Antibody substitutions against the DNA translocase FtsK

The binder, an antibody Fv, covers a mixed surface on FtsK from Alcaligenaceae, possibly a single domain of the protein. Its heavy chain meets a helical face and neighbouring hydrophobic residues, while its light chain lies along loops near the C-terminus. All structures and outcomes here are computed predictions, not laboratory measurements.

Target sequence: MGDPDDEPYQLAVNVVLENKVASISAIQRHLAIGYNQAARHLERMERDGIVSAMEPNGHREILWANAPA

Starting design: VH: EVQLEESGPELVKPGASVKISCKASGYTSSIHIDNWLRQKPGQGLEWIGWVFTSVQGYNEKFKDKATLTADTSSSIVYMHLSSLTSDDNAVYFCTRGYFSPYQNYWGEGTLLTVSS VL: DILMTQTPLSLPVSLGDQASISCRSSQSVQSSSGINLLEWYLQKPGQSPTLLIYKASERVSGVPDRFSGSGSGTDFTLKISRVEAEDLGVYYCFQHRQLPPTFGAGTKLEVK

Folding the sequences together gives this model.
């Protein structure tokens, strides 16, 4: 079945997809986790193809189809 | 290897509802998005929506037609189709991606026939 | 919605020929980070579609190197250098840059 050790990562992905925001601060606020942990989640999302590499302004793009809200 | 087993063919009356299931077996990743698409006879593919745990996204065309849910404990996703007409005759596919379509598994399709 | 226009809609070939299929989108499918969110699928007769190419040019593991994708922005091409019988079927391009993600109408590759 699924890997239960991935639950923290799954929750971080939920935050990104539900709120349409790929930022460390959004993940920190929603999950009450530290900066480095949130950053590692986004780096994994980049490796997994969910978000783009970090742009010079610190922004990341969500790479699945983005709809206007 | 990952396999997606869809529920079998459906023959229903106009105005009815149907719930199509898609059960995943095998393990490829802890994180995946499940999609539903349809293919009308002799036509191309239309995307209906996606589901990831409790989060969904819909094609606006299907927003009032389809409802997507997931039961993560059983690895089953569902699509509920309501108020069926002959315009809904199609094969319905579930797919599973390793976030978006980079690794992509498809069910065999569920034939839906709405009798006249 | 982003309209995906494929040409030709029917492509008769002899086995061993090169085949070239065009896909043009009504809007750019390139992300702000420069990634082309464009895929190619093959649907063989009586089967579900299978993914061949993602990010416009990246082959899925196991796809033969006779398949190559190219292009950027709004204009994309799938080439098959030497068509084999197992390559016959309908090819679809697919964008997932904008919701709803959309497919082209398909190109049927068939033996003449």
């Amino acid at each position: 079945m699924g890997d239960p050790d991935d639950e923290p990562y799954q929750l971080a992905v939920n935050v990104v997809l539900e709120n349409k925001v790929a930022s460390i601060s959004a993940i920190q606020r929603h999950l009450a986790i530290g900066y480095n942990q949130a950053a590692r989640h986004l780096e994994r999302m980049e490796r997994d193809g969910i978000v783009s590499a970090m742009e010079p302004n610190g922004h990341r793009e969500i790479l699945w189809a983005n709809a206007p809200a | 290897e990952v396999q997606l087993e869809e529920s079998g063919p459906e023959l229903v009356k106009p105005g009815a509802s149907v719930k199509i299931s898609c059960k995943a077996s095998g393990y490829t990743s802890s994180i995946h998005i499940d999609n539903w698409l349809r293919q009308k006879p002799g036509q191309g593919l239309e995307w209906i929506g996606w589901v990831f745990t409790s989060v969904q996204g819909y094609n606006e065309k299907f927003k009032d037609k389809a409802t997507l849910t997931a039961d993560t404990s059983s690895s089953i996703v569902y699509m509920h189709l309501s108020s069926l007409t002959s315009d809904d005759n199609a094969v319905y596919f579930c797919t599973r991606g390793y976030f978006s379509p980079y690794q992509n598994y498809w069910g065999e399709g569920t034939l839906l026939t709405v009798s006249s | 919605d982003i309209l995906m226009t494929q040409t030709p809609l029917s492509l008769p070939v002899s086995l061993g020929d090169q085949a070239s299929i065009s896909c043009r989108s009504s809007q750019s499918v390139q992300s702000s980070s420069g990634i082309n969110l464009l895929e190619w699928y093959l649907q063989k007769p009586g089967q579900s579609p299978t993914l061949l190419i993602y990010k416009a040019s990246e082959r899925v593991s196991g796809v033969p190197d006779r398949f190559s994708g190219s292009g950027s922005g709004t204009d994309f091409t799938l080439k098959i250098s030497r068509v084999e019988a197992e390559d016959l079927g309908v090819y679809y391009c697919f964008q997932h840059r904008q919701l709803p993600p959309t497919f082209g109408a398909g190109t049927k590759l068939e033996v003449k």

H: and L: mark the binder's heavy and light chains, and unprefixed residues belong to the target. Numbering is sequential along each chain. Each design is made from, and compared with, the best so far, called the reference.

1. Q: H:Phe52 lies against Gln10, Val13, Asn14 and Leu17, and H:Thr53 touches Gln10 and hydrogen-bonds to Asn14. What do H:F52V and H:T53R do? A: Predicted binding is weaker, and the complex cannot be modelled reliably. Losing the ring's coverage or the threonine's hydrogen bond could be responsible.

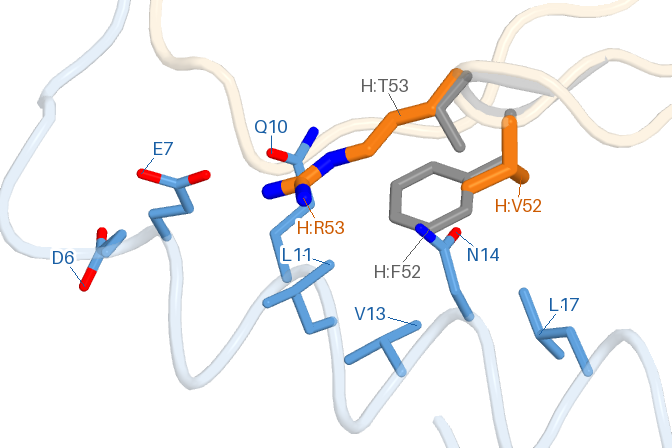
H:F52V and H:T53R, overlaid on the earlier pose near Gln10, Val13, Asn14 and Leu17, with old side chains gray, new ones orange and target residues blue. Each close-up shows one of several predicted models, with close polar atoms joined by dashes; the discussion ignores those that don't recur across predictions.

2. Q: H:Ile31 rests on Tyr9 and Gln10, while L:Phe94 has no steady target contact. How do H:I31D and L:F94L fare? A: Predicted affinity falls, and the pose is uncertain. Aspartate may be a poor partner for the tyrosine ring, though the light-chain substitution could also contribute.

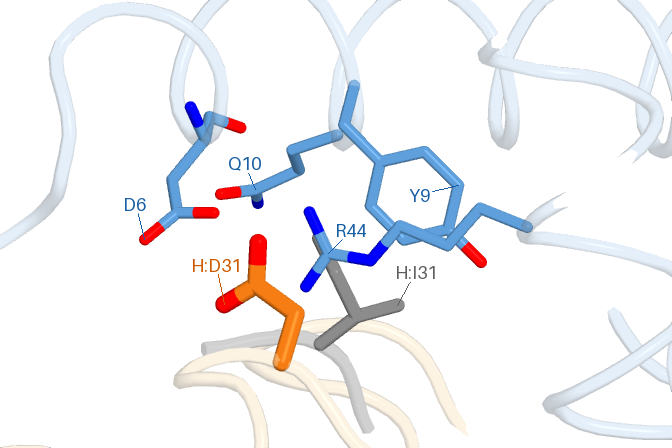
H:I31D near Asp6, Tyr9, Gln10 and Arg44.

3. Q: L:Leu99 contacts Ala65. What follows from L:L99I? A: Predicted binding is essentially unchanged. The isomers are similarly hydrophobic, which may explain the tolerance, but the pose is too uncertain to assign contacts.

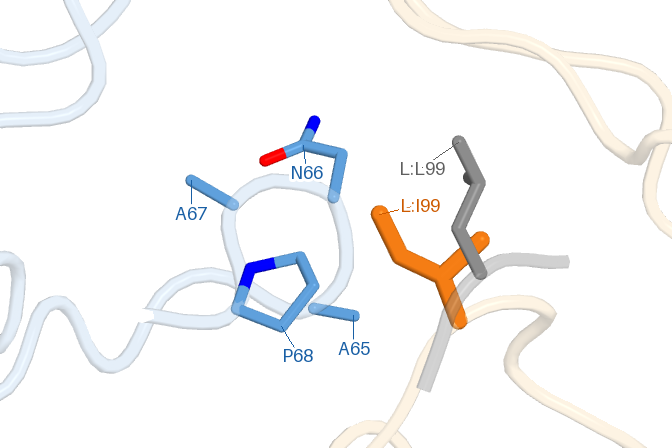
L:L99I beside Ala65, Asn66, Ala67 and Pro68.

4. Q: H:Trp50 sits against Trp64, and H:Phe99 against Ile50. What happens with H:W50L and H:F99L? A: Predicted binding is reduced, with no dependable pose. Leucines probably cover these hydrophobic residues less fully than the rings do, although the two effects cannot be separated.

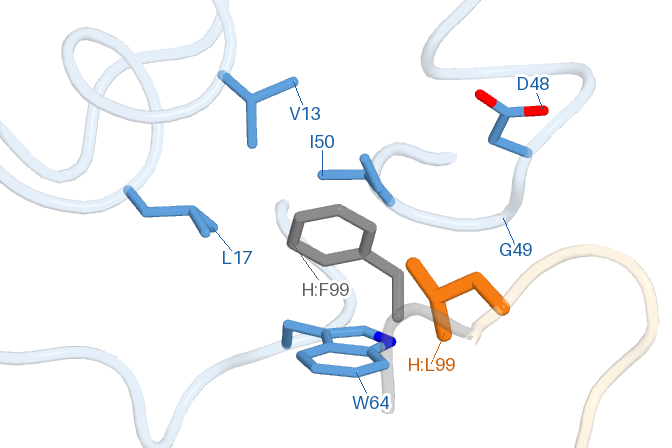
H:F99L near Asp48, Ile50 and Trp64.

5. Q: H:Phe99 touches Ile50, and L:Ser33 makes a backbone hydrogen bond with Glu61. What is the effect of H:F99E with L:S33E? A: Predicted affinity drops, and no clear binding geometry emerges. Both add negative charge near an acidic surface that includes Asp48 and Glu61, so repulsion is plausible.

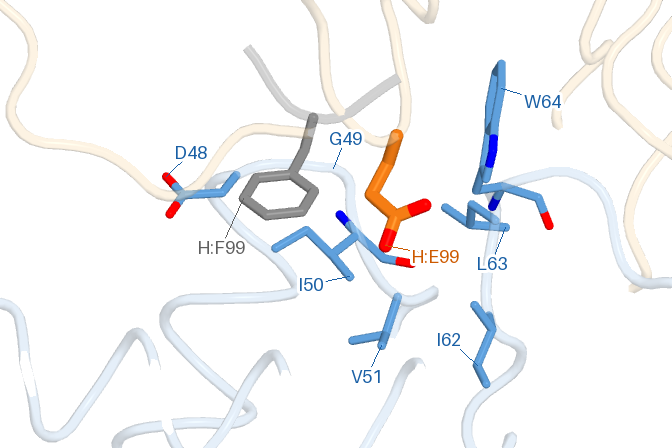
H:F99E, overlaid on the earlier pose, near Asp48, Ile50 and Trp64.

6. Q: How does H:F52N alone, replacing the ring over Gln10, Val13, Asn14 and Leu17, compare? A: Predicted binding stays about level. The asparagine only grazes Asn14 and Glu18, but the pose shifts, bringing H:Ile33 onto Leu17 and L:Leu99 onto Asn66. These contacts may compensate for the ring.

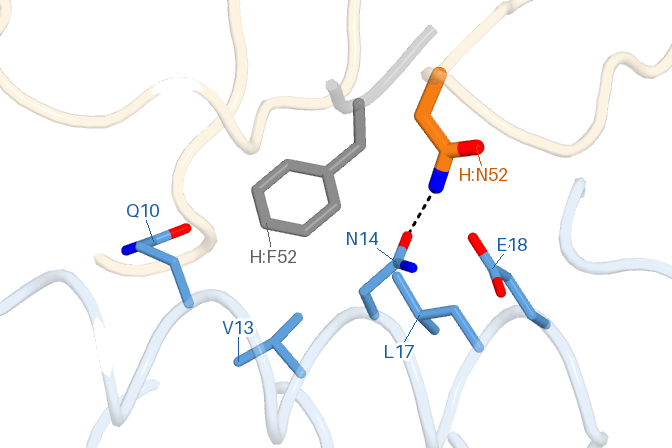
H:F52N facing Val13, Asn14, Leu17 and Glu18.

7. Q: H:Ser30 hydrogen-bonds to Asp6, H:Phe52 covers the helix, and H:Pro101 brushes Trp64. What do H:S30K, H:F52Y and H:P101E produce? A: There is little change in predicted affinity. In a shifted pose, the tyrosine lies on Asn14 and Leu17, while neither charged residue finds a lasting partner. Gains and losses could be masking each other.

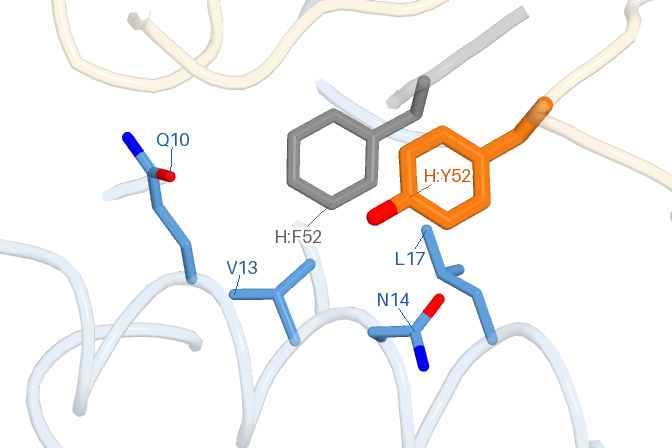
H:F52Y with Gln10, Val13, Asn14 and Leu17.

8. Q: H:Phe52 covers the helix, L:Ser33 has a backbone hydrogen bond with Glu61, and L:Ile35 touches Leu63. What comes of H:F52V, L:S33I and L:I35N? A: Predicted binding is weaker, and the binder's placement is doubtful. Valine at H:52 again accompanies a decline, but making Leu63's partner polar may matter too.

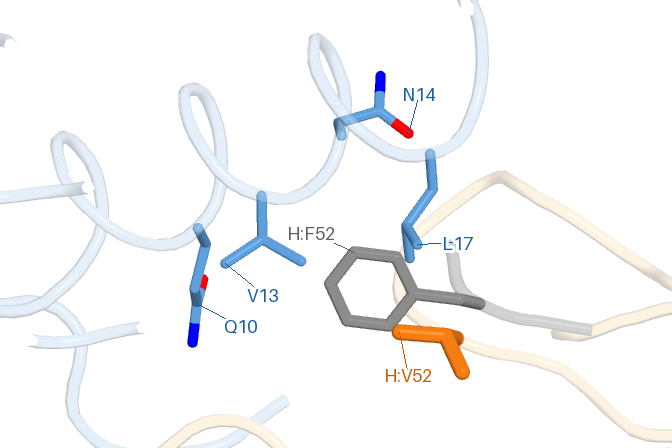
H:F52V beside Gln10, Val13, Asn14 and Leu17.

9. Q: H:Ser100 lies against Trp64. What does H:S100L do? A: Predicted binding is about the same. The leucine meets Asp48 instead, apparently trading one contact for another, with a charged partner that offers little hydrophobic surface.

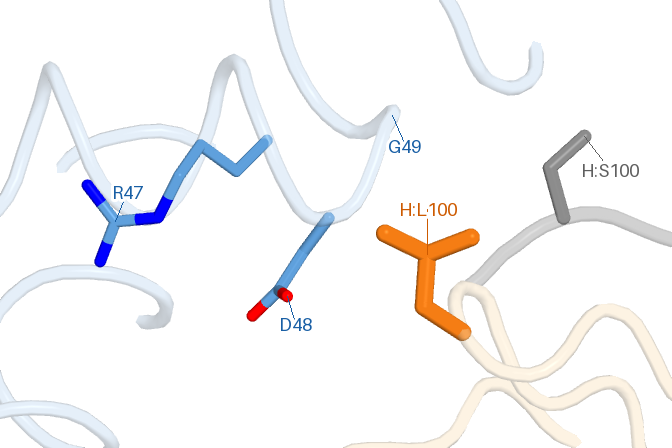
H:S100L near Arg47, Asp48 and Gly49, with the old binder overlaid on the new pose.

10. Q: With H:Phe52 on the helix and H:Ser100 on Trp64, how do H:F52L and H:S100A fare? A: Predicted affinity holds roughly steady. The leucine skims Asn14 and Leu17, and the alanine skims Asp48. The binder repositions so that L:Leu99 reaches Trp64, perhaps offsetting the thinner contacts.

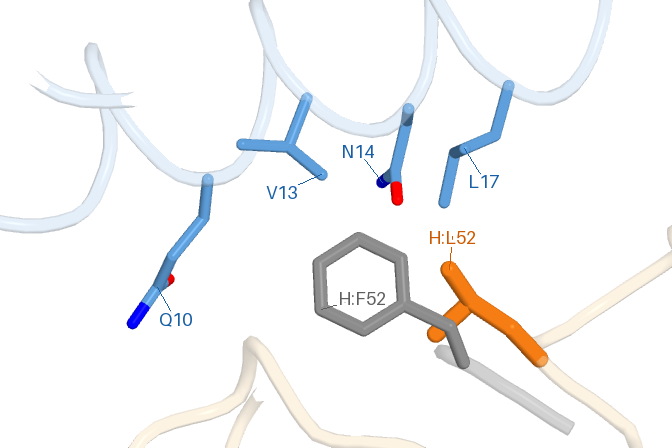
H:F52L near Gln10, Val13, Asn14 and Leu17.

11. Q: H:Ile31 contacts Tyr9 and Gln10, while H:Gly97 and H:Asn104 have no steady partners. What follows from H:I31V, H:G97L and H:N104Q? A: Predicted binding is much stronger, and this design becomes the reference. The valine keeps both contacts and adds Val13, the leucine reaches Trp64, and the glutamine stays unengaged. Filling space beside the tryptophan and fitting the helix more closely are both plausible causes, but no substitution is tested alone.

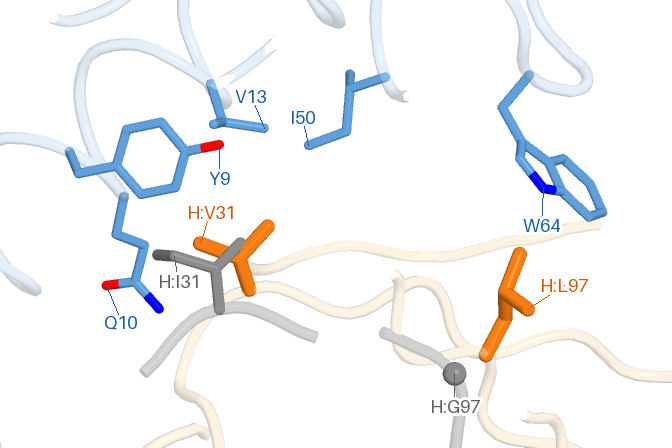
H:I31V and H:G97L with Tyr9, Gln10, Val13, Ile50 and Trp64.

12. Q: H:Gly57, in CDR-H2, makes no regular target contact. What is the effect of H:G57A? A: Predicted affinity rises, so the alanine is carried into a new reference. It has no steady contact either, although L:Pro101 regains a contact with Ala65 seen in the starting design. Alanine may restrict the loop's flexibility, but the contacts offer no direct explanation.

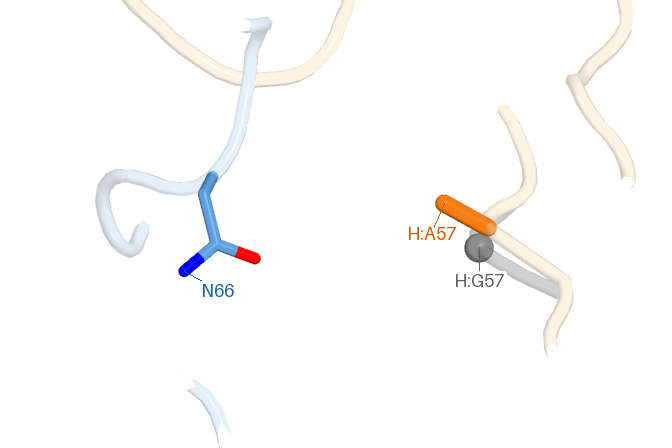
H:G57A near Asn66.

13. Q: L:Gln98 lightly touches the terminal Ala69. What happens with L:Q98I? A: Predicted binding is practically unchanged. The isoleucine makes no lasting contact, suggesting that this peripheral touch contributes little.

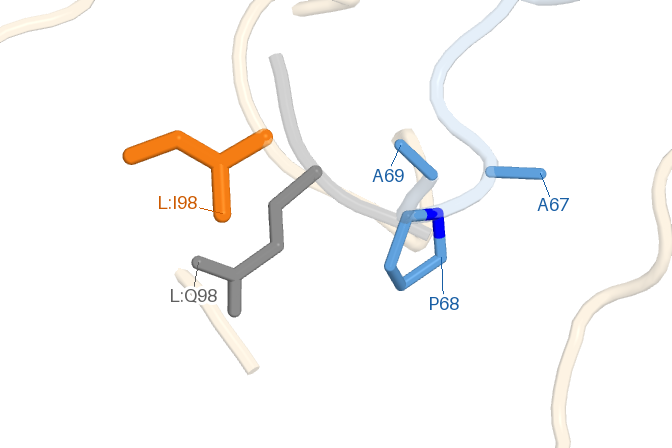
L:Q98I near Ala67, Pro68 and Ala69.

14. Q: H:Thr53 touches Gln10 and hydrogen-bonds to Asn14, H:Phe99 now spans Asp48, Ile50 and Trp64, and L:Leu99 grazes Ala65 and Ala67. How do H:T53I, H:F99M and L:L99T compare? A: Predicted binding is reduced. The isoleucine touches Gln10 and Asn14 but cannot supply the hydroxyl's bond, the methionine keeps the ring's partners, and the threonine hydrogen-bonds to the Asn66 backbone. Elsewhere, H:Val31 loses Gln10 and L:Pro101 loses Ala65. The new bond seemingly fails to repay these losses.

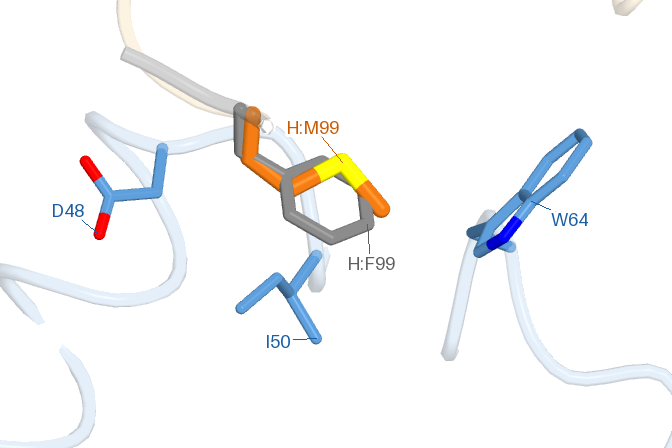
H:F99M against Asp48, Ile50 and Trp64.

15. Q: H:Tyr27 brushes Met1 and Gly2, and L:Arg97, initially salt-bridged to Glu61, now touches it only lightly. What do H:Y27M and L:R97S do? A: Predicted affinity falls. Neither new residue holds a contact, though H:Tyr102 gains a hydrogen bond to Trp64. Removing a positive charge near Glu61 may cost more than the light contact suggests, but the tyrosine's loss could also count.

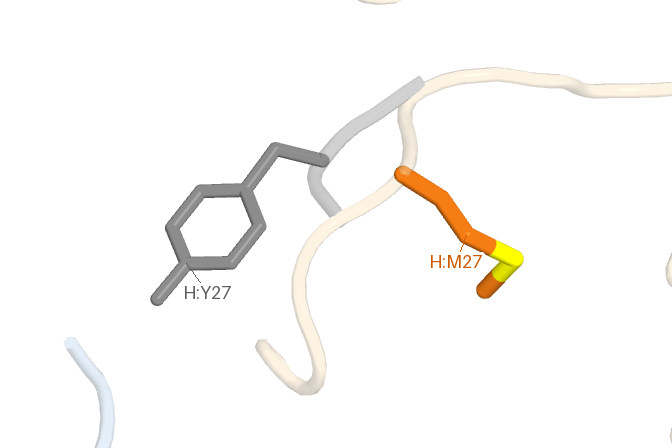
H:Y27M, with the old binder overlaid on the new pose and no target residue close enough to draw.

16. Q: H:Phe52 covers Gln10, Val13, Asn14 and Leu17, while L:Ser33 skims Ser52, Glu55, Glu61 and Leu63. What comes of H:F52Y with L:S33T? A: Predicted binding is improved, making this the reference. The tyrosine hydrogen-bonds to the Gln10 backbone while still covering the other helix residues. The threonine settles against Ser52 and Ala53, and L:Ser32 against Glu55. Both small additions probably suit their surroundings, but the tyrosine brings no net change in design 7, with different companions, so it cannot take sole credit.

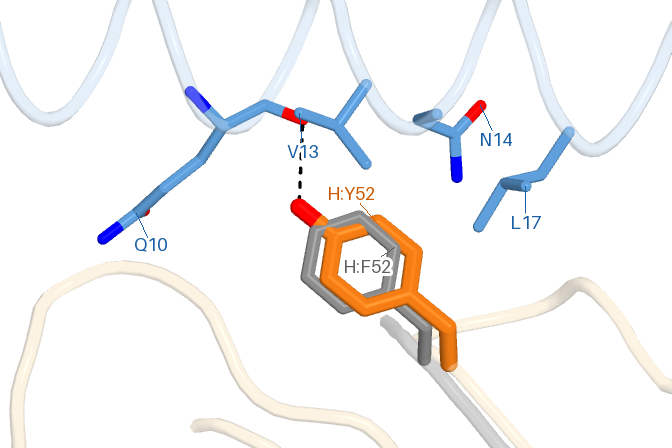
H:F52Y alongside Gln10, Val13, Asn14 and Leu17.

17. Q: H:Phe99 spans Asp48, Ile50 and Trp64, L:Gln98 meets Ala69, and L:Pro101 meets Ala65. What results from H:F99K, L:Q98Y and L:P101L? A: Predicted binding weakens. The light-chain replacements keep their partners, but the lysine retains only Asp48. L:Phe94 loses a contact with Trp64 and L:Ser32 its close fit against Glu55, while H:Ser100 hydrogen-bonds to Asp48 and L:Leu99 reaches Asn66. Reduced coverage of Ile50 and Trp64 is a likely cause.

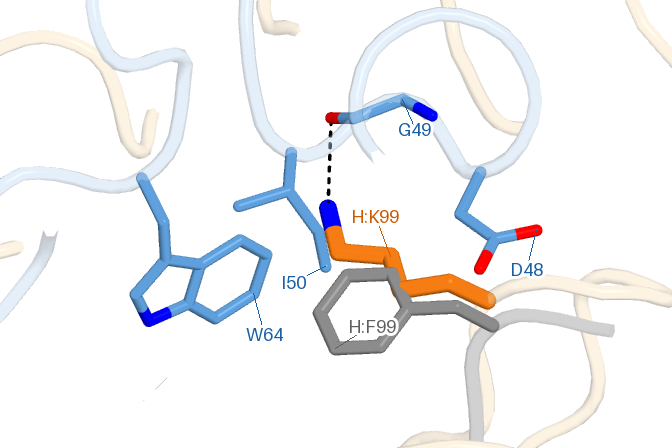
H:F99K near Asp48, Ile50 and Trp64.

18. Q: H:Val31 fits against Tyr9, Gln10 and Val13, and L:Ser32 hydrogen-bonds to Glu55 and Glu61. How do H:V31F and L:S32L fare? A: Predicted affinity falls sharply. The phenylalanine keeps Val13 but leaves Tyr9 and Gln10 for Ile50. The leucine touches both glutamates, yet only the backbone hydrogen bond with Glu61 survives. New hydrogen bonds from H:Ser29 to Gln10 and H:Ser100 to Asp48 appear insufficient to offset a bulky ring and a hydrophobic side chain beside carboxylates.

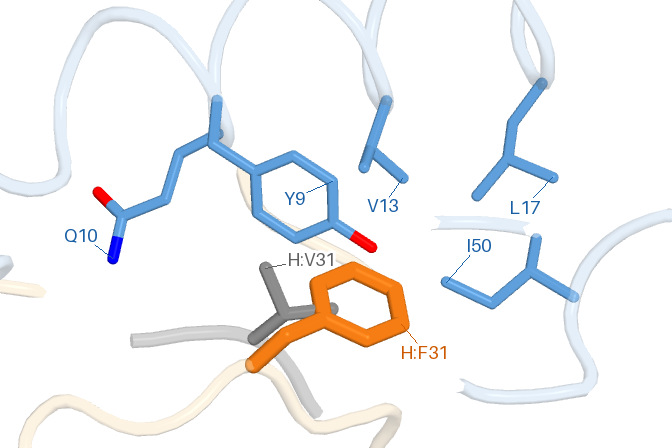
H:V31F among Tyr9, Gln10, Val13, Leu17 and Ile50.

Design 16 is the best overall, carrying H:I31V, H:F52Y, H:G57A, H:G97L, H:N104Q and L:S33T. Its predicted binding is far stronger than the starting design's, and its interface is modelled with confidence.

Final design: VH: EVQLEESGPELVKPGASVKISCKASGYTSSVHIDNWLRQKPGQGLEWIGWVYTSVQAYNEKFKDKATLTADTSSSIVYMHLSSLTSDDNAVYFCTRLYFSPYQQYWGEGTLLTVSS VL: DILMTQTPLSLPVSLGDQASISCRSSQSVQSSTGINLLEWYLQKPGQSPTLLIYKASERVSGVPDRFSGSGSGTDFTLKISRVEAEDLGVYYCFQHRQLPPTFGAGTKLEVK

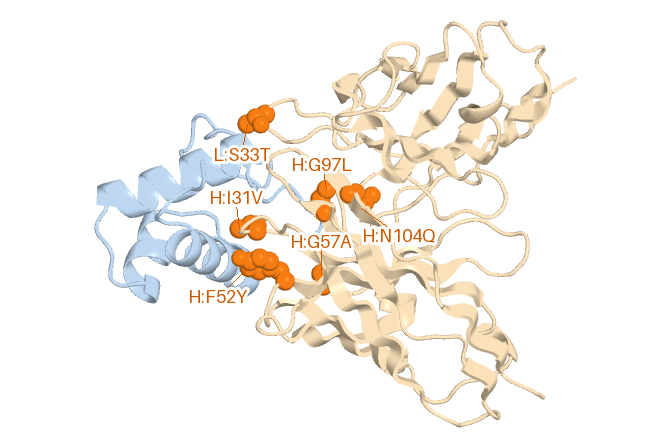
The final complex, with the target pale blue, the binder pale orange and side chains that differ from the start as orange spheres.

The predictions favor a largely hydrophobic enclosure for Trp64, built from H:Ile33, H:Asn35, H:Trp50, H:Leu97, H:Phe99, L:Phe94 and L:His96, with H:Phe99 also covering Ile50. On the helix, they favor a compact hydrophobic residue at H:31, tyrosine at H:52, although that position tolerates some alternatives, and a hydroxyl at H:53 for Asn14. Alanine at H:57 helps without steady target contact.

Along the loops, the preferred arrangement pairs Glu55 and Glu61 with the hydroxyl of L:Ser32, salt-bridges Glu61 to L:Arg97, and places a small threonine at L:33. L:His96 hydrogen-bonds to the backbone of Leu63 and Ala65, while L:Leu99 and L:Pro101 cover Ala65.

The predictions argue against charge or an aromatic ring at H:31, valine at H:52, replacing the rings at H:50 and H:99, and removing the polar partners of Asn14, Glu55 and Glu61. These cautions come from combined substitutions, so each individual cost remains an inference.